The target is an HxlR-type helix-turn-helix domain protein from Legionellales. The site comprises two strands, the loop joining them and parts of nearby helices, and the binder is a 123-residue nanobody.

Target sequence: MSHPHYSVYNEKCPSQNVLEGISDKWSILVISLLSQKIYRFGELKREIGGISPKMLTQTLLKLERYGFVQRQSYPVLPMKVEYSLTRLGKELSAILVLLTRWTETNMDKIINAEKTFCEQRLGCHA

Starting nanobody: QVQLQESGGGLVQPGGSLRLSCAASGFTVSSSQMNWVRQAPGEGREWVSSINPGGGSTYYADSVKGRFTIARDNVKNTLYLLMDSLKSDDTAVYYCARDTTPNPADDEAKFSWGQGTQVTVSS

The predicted pose of the binder on its target:
């Protein structure tokens, strides 16, 4: 019997849940920051504008559960808690950093496309 | 009433081996990050090793990597440190520590500690 094939296009495949879990804004931003260095919770919260402590907690727990992030506490002064990427998390981060960079690089094109769409259809404001 | 009680320390010659035990009560040893920390005379505390909850990933300070092994026995609810190839630099009081940080959002870790067990490596 061959090993089951994983497909993100198959609604019964657990890979869809993983893809969904890593595709949200907060997961992408957390992994992207952790690709740069080891962070403490308060540092991550300060760097990610708009994230609540509850949402950051939920995001870190999810990423830890999937094996992308590891949490370590140290019983020596200054008795800190640190978050870092696992090896698997580092592999994922290479992809996600490209996504964030592509987004930033192409914002003018996206804004222009939105303006053109709204001018043709009326009522798109904001 | 979390309690941690270390044992198994003693006097050993360089190159020798010891197994330290940390008997835990009031919690399940696999449910928390567990740690070994040592303190040599006149020195600050030095982190030695950690084992994470659940699947039990292990981590070691560079000074002990390859010589020490952290392990746990969930039936006996006991943490171990297996120490091989002991050196005089390993002389210290060894403490078992449980991560008791109450909230994932907390930047400052909190721990409960055992009383320590003395390891002396001397010829």
């Amino acid at each position: 019997m061959s090993h089951p094939h994983y497909s993100v296009y198959n609604e019964k495949c657990p890979s869809q849940n993983v893809l969904e879990g890593i595709s949200d804004k907060w997961s992408i931003l957390v992994i992207s920051l952790l690709s740069q260095k080891i962070y403490r919770f308060g540092e991550l919260k300060r760097e990610i504008g708009g994230i609540s402590p509850k949402m950051l907690t939920q995001t870190l727990l999810k990423l830890e559960r999937y094996g992308f992030v590891q949490r370590q506490s140290y019983p020596v002064l200054p008795m800190k808690v640190e978050y870092s990427l696992t090896r698997l998390g580092k592999e994922l981060s290479a992809i996600l950093v490209l996504l964030t960079r592509w987004t930033e690089t192409n914002m003018d094109k996206i804004i222009n496309a939105e303006k053109t769409f709204c001018e043709q259809r009326l009522g798109c404001h904001a | 009433q979390v309690q941690l009680q270390e044992s198994g320390g003693g006097l050993v010659q360089p190159g020798g081996s010891l197994r330290l035990s940390c008997a835990a009560s009031g919690f399940t040893v696999s449910s928390s990050q567990m740690n070994w920390v040592r303190q040599a005379p006149g020195e600050g505390r030095e982190w030695v090793s950690s084992i994470n909850p659940g699947g039990g990933s292990t981590y070691y300070a560079d000074s002990v990597k390859g010589r020490f092994t952290i392990a746990r026995d969930n039936v006996k609810n006991t943490l171990y440190l297996l120490m091989d190839s002991l050196k005089s630099d390993d002389t210290a009081v060894y403490y078992c520590a449980r991560d008791t940080t109450p909230n994932p959002a907390d930047d400052e870790a909190k721990f409960s500690w055992g009383q320590g067990t003395q390891v002396t490596v001397s010829s």

All structures and binding effects are computed, not measured, and may be mistaken. Residues are numbered sequentially along each chain, not by an antibody scheme. Each trial edits the parent sequence, meaning the best nanobody so far, and is compared with it.

Trial 1 makes A109K in CDR3, where Ala109 shares a backbone hydrogen bond with target Met79. For binding to the target, the edit is predicted to be strongly detrimental. The variant has no reliable placement, possibly because a long, charged side chain fits poorly so close to the target backbone.

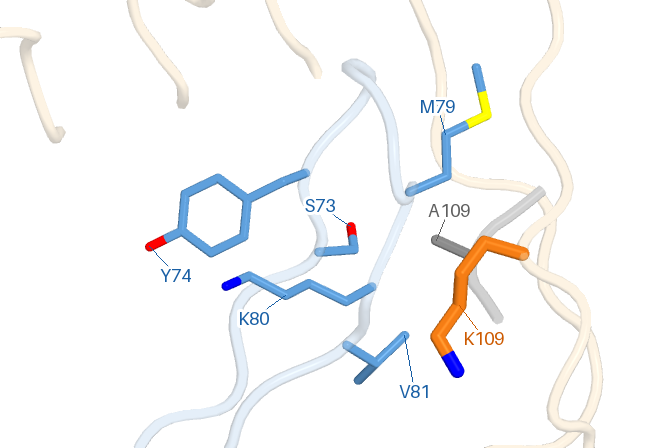
A109K is overlaid on the parent pose near target Met79 and Val81, with the old side chain gray, the new one orange and target residues blue. The close-ups each come from a single predicted structure, whose polar contacts are dashed; a bond that most other predictions lack is treated as absent in the text.

Trial 2 combines Q33Y in CDR1 with F111L in CDR3. Gln33 hydrogen-bonds to the backbone and side chain of target Ser73, while Phe111 rests against target Ser73, Tyr74 and Pro75. Once both edits are made, the binder is expected to grip far more loosely than the parent sequence. No dependable complex emerges. Lost hydrogen bonds, reduced aromatic packing or both could be responsible.

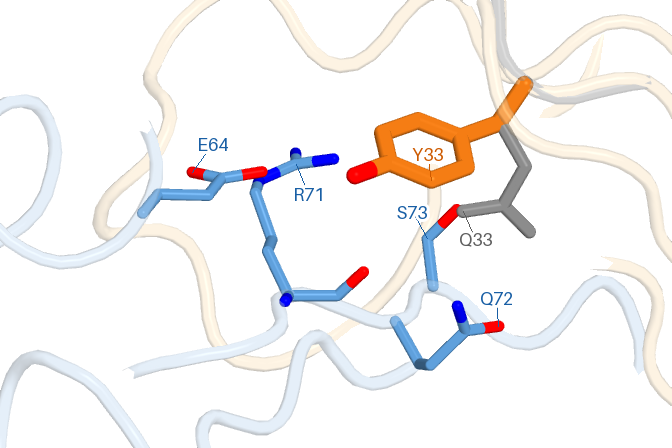
Q33Y is overlaid on the parent pose beside target Arg71, Gln72 and Ser73.

Trial 3 pairs S50L in CDR2 with P104N in CDR3. Ser50 grazes target Gln72, and Pro104 contacts target Thr57 while its backbone hydrogen-bonds to target Tyr83. Applied to this binder, the pair is predicted to be detrimental. The binding geometry is uncertain, so crowding at position 50 and a slacker CDR3 are only possibilities.

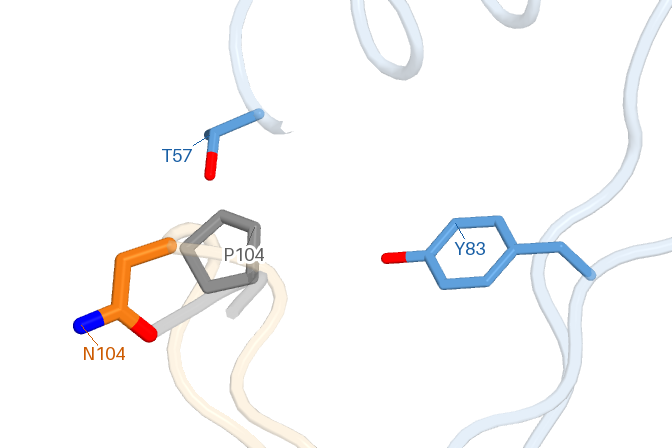
P104N is shown with target Thr57 and Tyr83.

Trial 4 makes A105E in CDR3, replacing an alanine that lies against target Phe41. With this edit present, the binder's modelled hold stays about the same, and the edit is not kept. Glu105 still meets Phe41, and binder Ala109 gains packing with target Met79. The new charge apparently finds no partner.

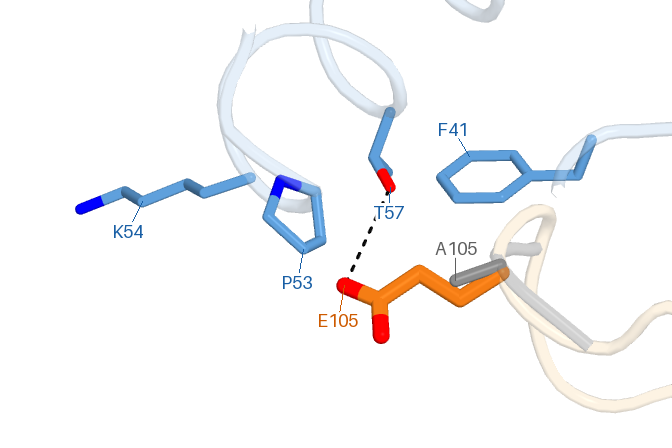
A105E is shown with target Phe41, Lys54 and Thr57.

Trial 5 combines S57F in CDR2 with D107E in CDR3. Ser57 has no stable contact, whereas Asp107 lies against target Arg40 and hydrogen-bonds with it and with the backbones of target Phe41, Gly42 and Val81. For predicted binding, the pair is beneficial, and it enters the parent sequence. Phe57 reaches target Thr86. Glu107 adds a salt bridge to Arg40 but loses the Phe41 bond. Either the added nonpolar surface or the longer acid's reach could explain the gain.

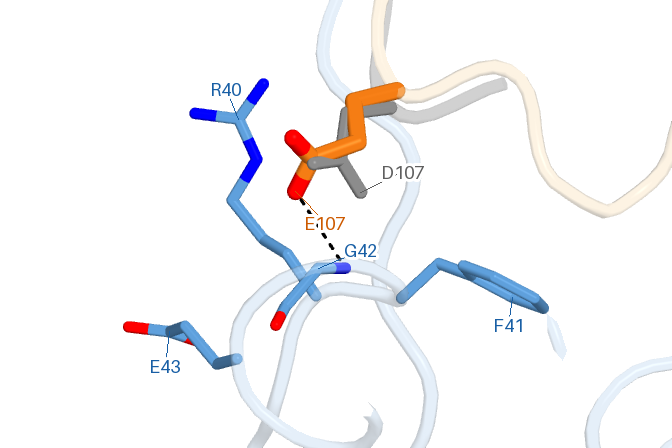
D107E is shown with target Arg40, Phe41 and Gly42.

Trial 6 makes Q33K and N103G. Gln33 touches target Gln72 as well as bonding to Ser73, while Asn103 in CDR3 has no lasting partner. Once these edits are made, the computed grip is looser than that of the parent sequence. Lys33 keeps only the bond to the Ser73 backbone, and Gly103 stays unengaged. Binder Ala97 and Pro104 gain contacts with target Pro75 and Phe41, respectively. Lysine cannot accept a hydrogen bond as glutamine can, which may matter, although glycine could also loosen the loop.

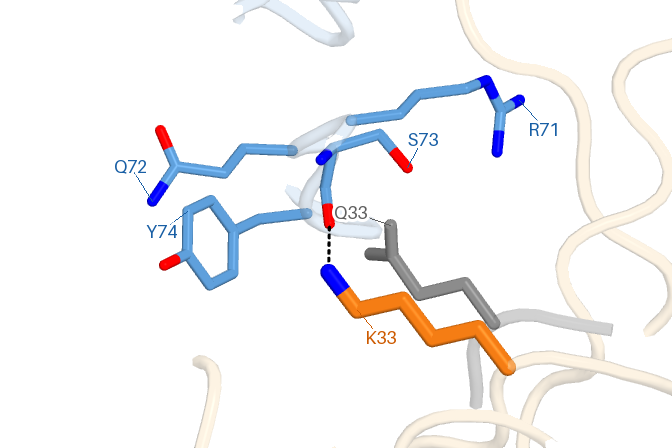
Q33K is shown with target Gln72 and Ser73.

Trial 7 makes A109P, where alanine has both packing and a backbone hydrogen bond with target Met79. Applied to this binder, the edit is predicted to be beneficial, and it is carried forward. Pro109 cannot donate that bond, but its ring nestles among target Ser73, Met79, Lys80 and Val81. Binder Val37 gains contact with target Val76, and binder Phe111 with Met79, while binder Glu107 loses its backbone bond to Val81. Compact packing and a stiffer loop probably outweigh the lost bonds.

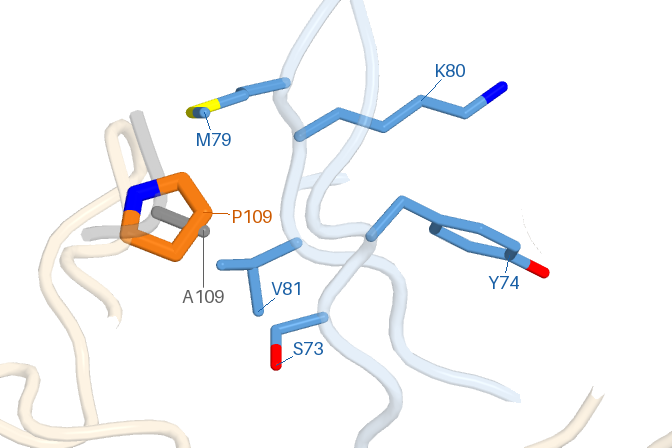
A109P is shown with target Ser73, Met79, Lys80 and Val81.

Trial 8 makes F111W, enlarging a ring that contacts target Ser73, Tyr74, Pro75 and Met79. With tryptophan present, the binder's hold is predicted to loosen sharply. Trp111 touches the same residues, but binder Pro109 loses contact with target Lys80. The larger ring may displace CDR3, though the contacts hardly explain so large an effect.

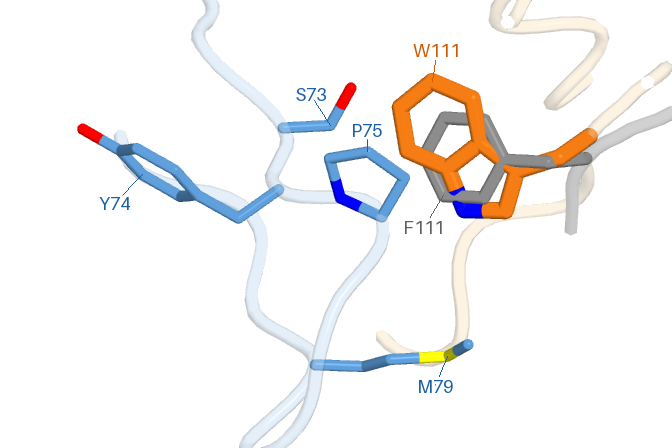
F111W is shown with target Tyr74, Pro75 and Met79.

Trial 9 makes Y59W in CDR2. Tyr59 hydrogen-bonds to target Gln70 and leans on both it and Gln72. For binding to the target, the edit is computed to be neutral, and the parent sequence stands. Trp59 covers both glutamines and bonds to Gln72 instead, which suggests an even exchange.

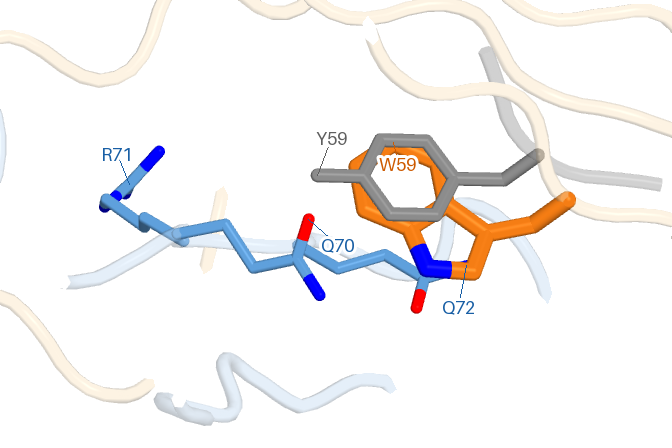
Y59W is shown with target Gln70 and Gln72.

Trial 10 combines E107H and P109W. Glu107 now only hydrogen-bonds to the backbone of target Gly42, and Pro109 sits among target Ser73, Met79, Lys80 and Val81. Once both are replaced, the binder is expected to grip much more loosely. It cannot be placed with confidence. Tryptophan may overfill the space that proline occupies, but the histidine's effect cannot be separated.

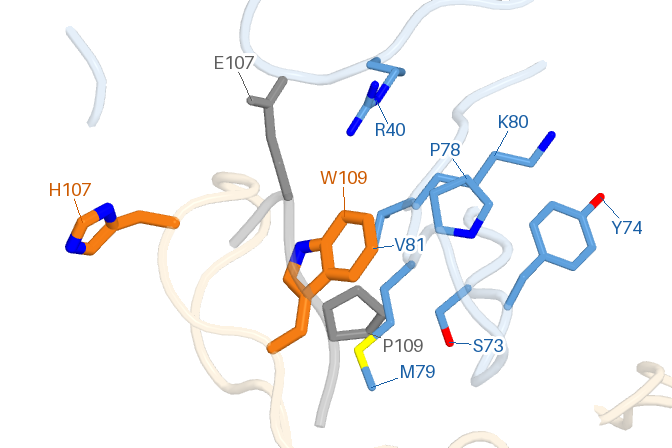
P109W and E107H are shown with target Arg40, Met79, Lys80 and Val81.

Trial 11 makes Q33L and F57L. Gln33 hydrogen-bonds to target Ser73, and Phe57 touches target Thr86. Applied together, the edits are predicted to be detrimental to binding. Leu33 lies against target Gln72 and Ser73 without hydrogen bonds, Leu57 shifts to target Gln70, and binder Ala97 meets target Pro75. Nonpolar contact seems a poor substitute for the amide's bonds, though losing the aromatic ring may contribute.

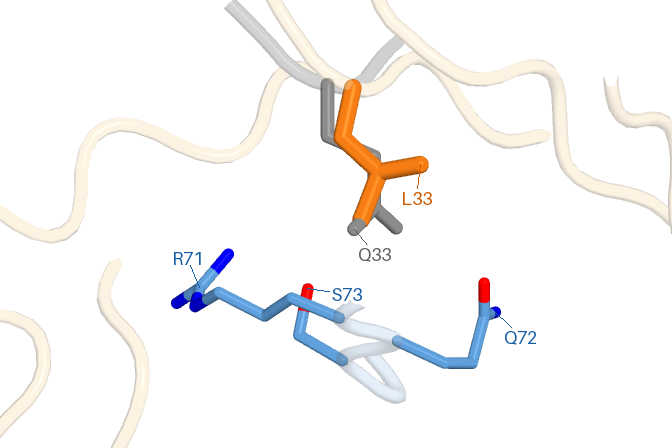
Q33L is shown with target Arg71, Gln72 and Ser73.

Trial 12 makes S50R, at a serine that only brushes target Gln72 and Ser73. With arginine present, the modelled hold loosens greatly. Arg50 presses against Gln72, while binder Trp47 loses target Tyr74 and binder Tyr59 loses Gln72. The long side chain probably wedges its neighbors away from the strand.

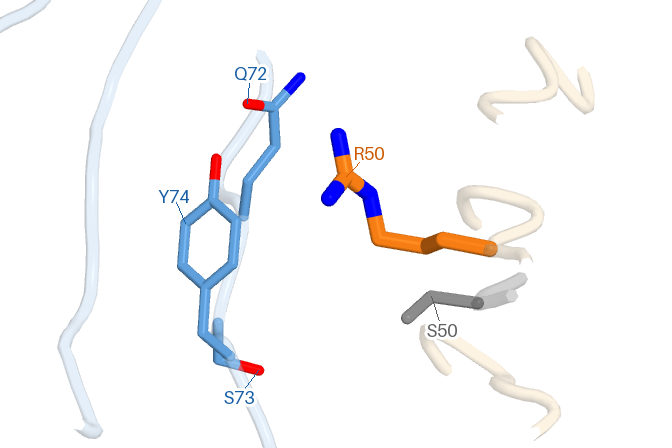
S50R is shown with target Gln72, Ser73 and Tyr74.

Trial 13 pairs Y59I with A105G. Tyr59 engages target Gln70 and Gln72, and Ala105 contacts target Phe41. For binding to the target, the pair is predicted to be beneficial, and both edits are kept. Ile59 merely skims target Gln72 and Tyr74, as Gly105 does target Phe41, Thr57 and Tyr83. Binder Gln33 gains packing with Gln72, and binder Phe57 moves from target Thr86 to Gln70. Smaller side chains may let their neighbors settle, but neither edit can be credited alone.

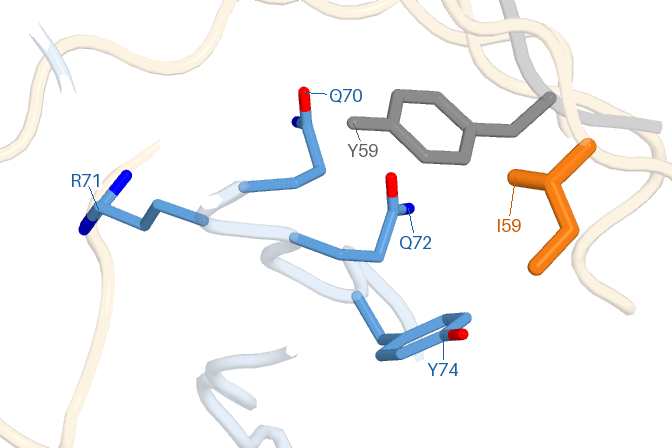
Y59I is shown with target Gln70, Gln72 and Tyr74.

Trial 14 combines Q33H with D99Q in CDR3. Both original residues hydrogen-bond to target Ser73, and Asp99 also forms a salt bridge with target Arg71. Once the edits are made, the predicted grip is far looser than that of the parent sequence. No trustworthy arrangement is found. Removing the charge and altering both partners of Ser73 plausibly dismantles the polar center of the interface.

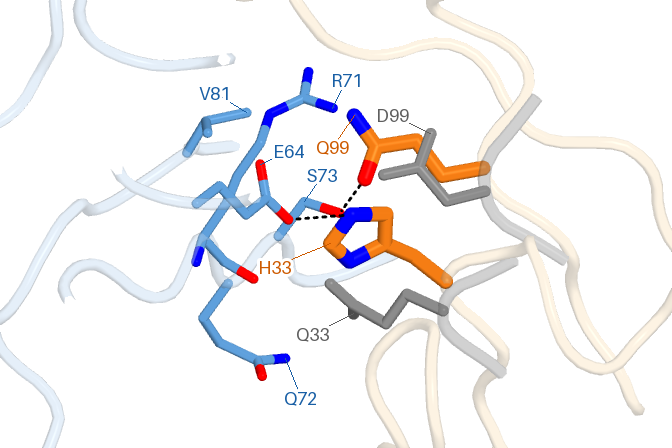
Q33H and D99Q are shown with target Arg71, Gln72 and Ser73.

Trial 15 makes P104T and P109V. Pro104 touches target Leu61 and bonds through its backbone to target Arg71 and Tyr83, while Pro109 contacts target Ser73 and Met79 through Val81. Applied to this binder, the pair is predicted to be severely detrimental. Thr104 makes only faint contact with target Thr57, and Val109 loses Ser73. One or both prolines probably help to hold CDR3 in its binding shape.

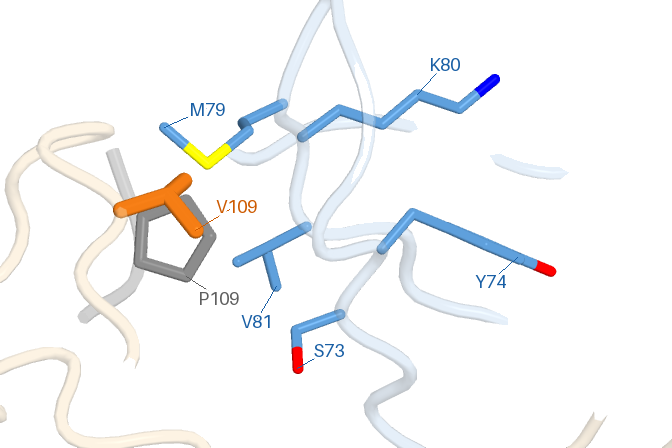
P109V is shown with target Ser73, Met79, Lys80 and Val81.

Trial 16 makes G105A and E107M. Gly105 lies lightly beside target Phe41, Thr57 and Tyr83, and Glu107 bonds to the backbone of target Gly42. With both edits present, the binder's hold is expected to loosen. Ala105 only grazes Phe41, and Met107 finds no steady partner. Losing the carboxylate that accepts the backbone hydrogen bond is a likely cause, though the restored methyl group may also count.

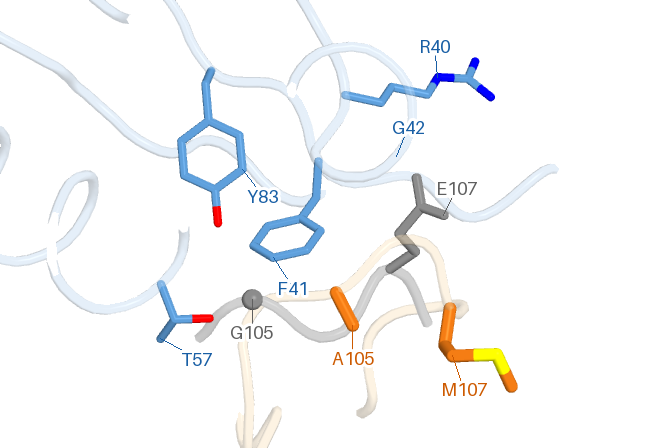
E107M and G105A are shown with target Arg40, Phe41 and Gly42.

Trial 17 combines S50Y and E107Y. Ser50 now hydrogen-bonds to target Gln72, and Glu107 to target Gly42. Once both become tyrosine, the binder is predicted to grip far more loosely. Its position on the target is unresolved. Either ring could break a polar contact and crowd the surroundings.

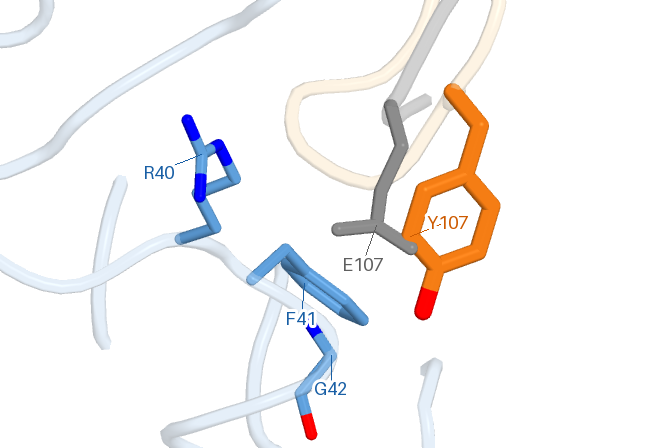
E107Y is shown with target Arg40, Phe41 and Gly42.

The best design comes from trial 13 and carries S57F, Y59I, A105G, D107E and A109P. It is predicted to bind far better than the starting nanobody, and its interface is modelled with confidence.

Final sequence: QVQLQESGGGLVQPGGSLRLSCAASGFTVSSSQMNWVRQAPGEGREWVSSINPGGGFTIYADSVKGRFTIARDNVKNTLYLLMDSLKSDDTAVYYCARDTTPNPGDEEPKFSWGQGTQVTVSS

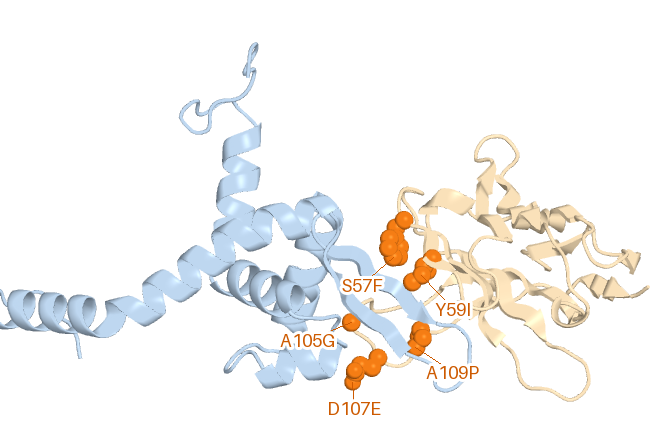
The final complex is shown with the target pale blue, the binder pale orange and side chains that differ from the start as orange spheres.

The predictions favor a binder that meets the target's Arg71 to Ser73 stretch with polar groups: an amide at binder position 33, an acid at 99 and a small hydroxyl side chain at 50. Beside these, binder Phe111 and the unedited framework residues Asn35, Val37, Trp47 and Trp113 enclose target Pro75. In CDR3, the preferred design has prolines at 104 and 109 and an acid at 107 facing the backbone of target Gly42. Binder Phe57, Ile59, Gly105 and Glu107 are favored, but each arrives as part of a pair.

The predictions argue against arginine at 50, lysine at 109 and tryptophan at 111. Less directly, paired edits disfavor other large side chains at 50, replacement of Gln33 or the CDR3 prolines at 104 and 109, and loss of the acids at 99 and 107.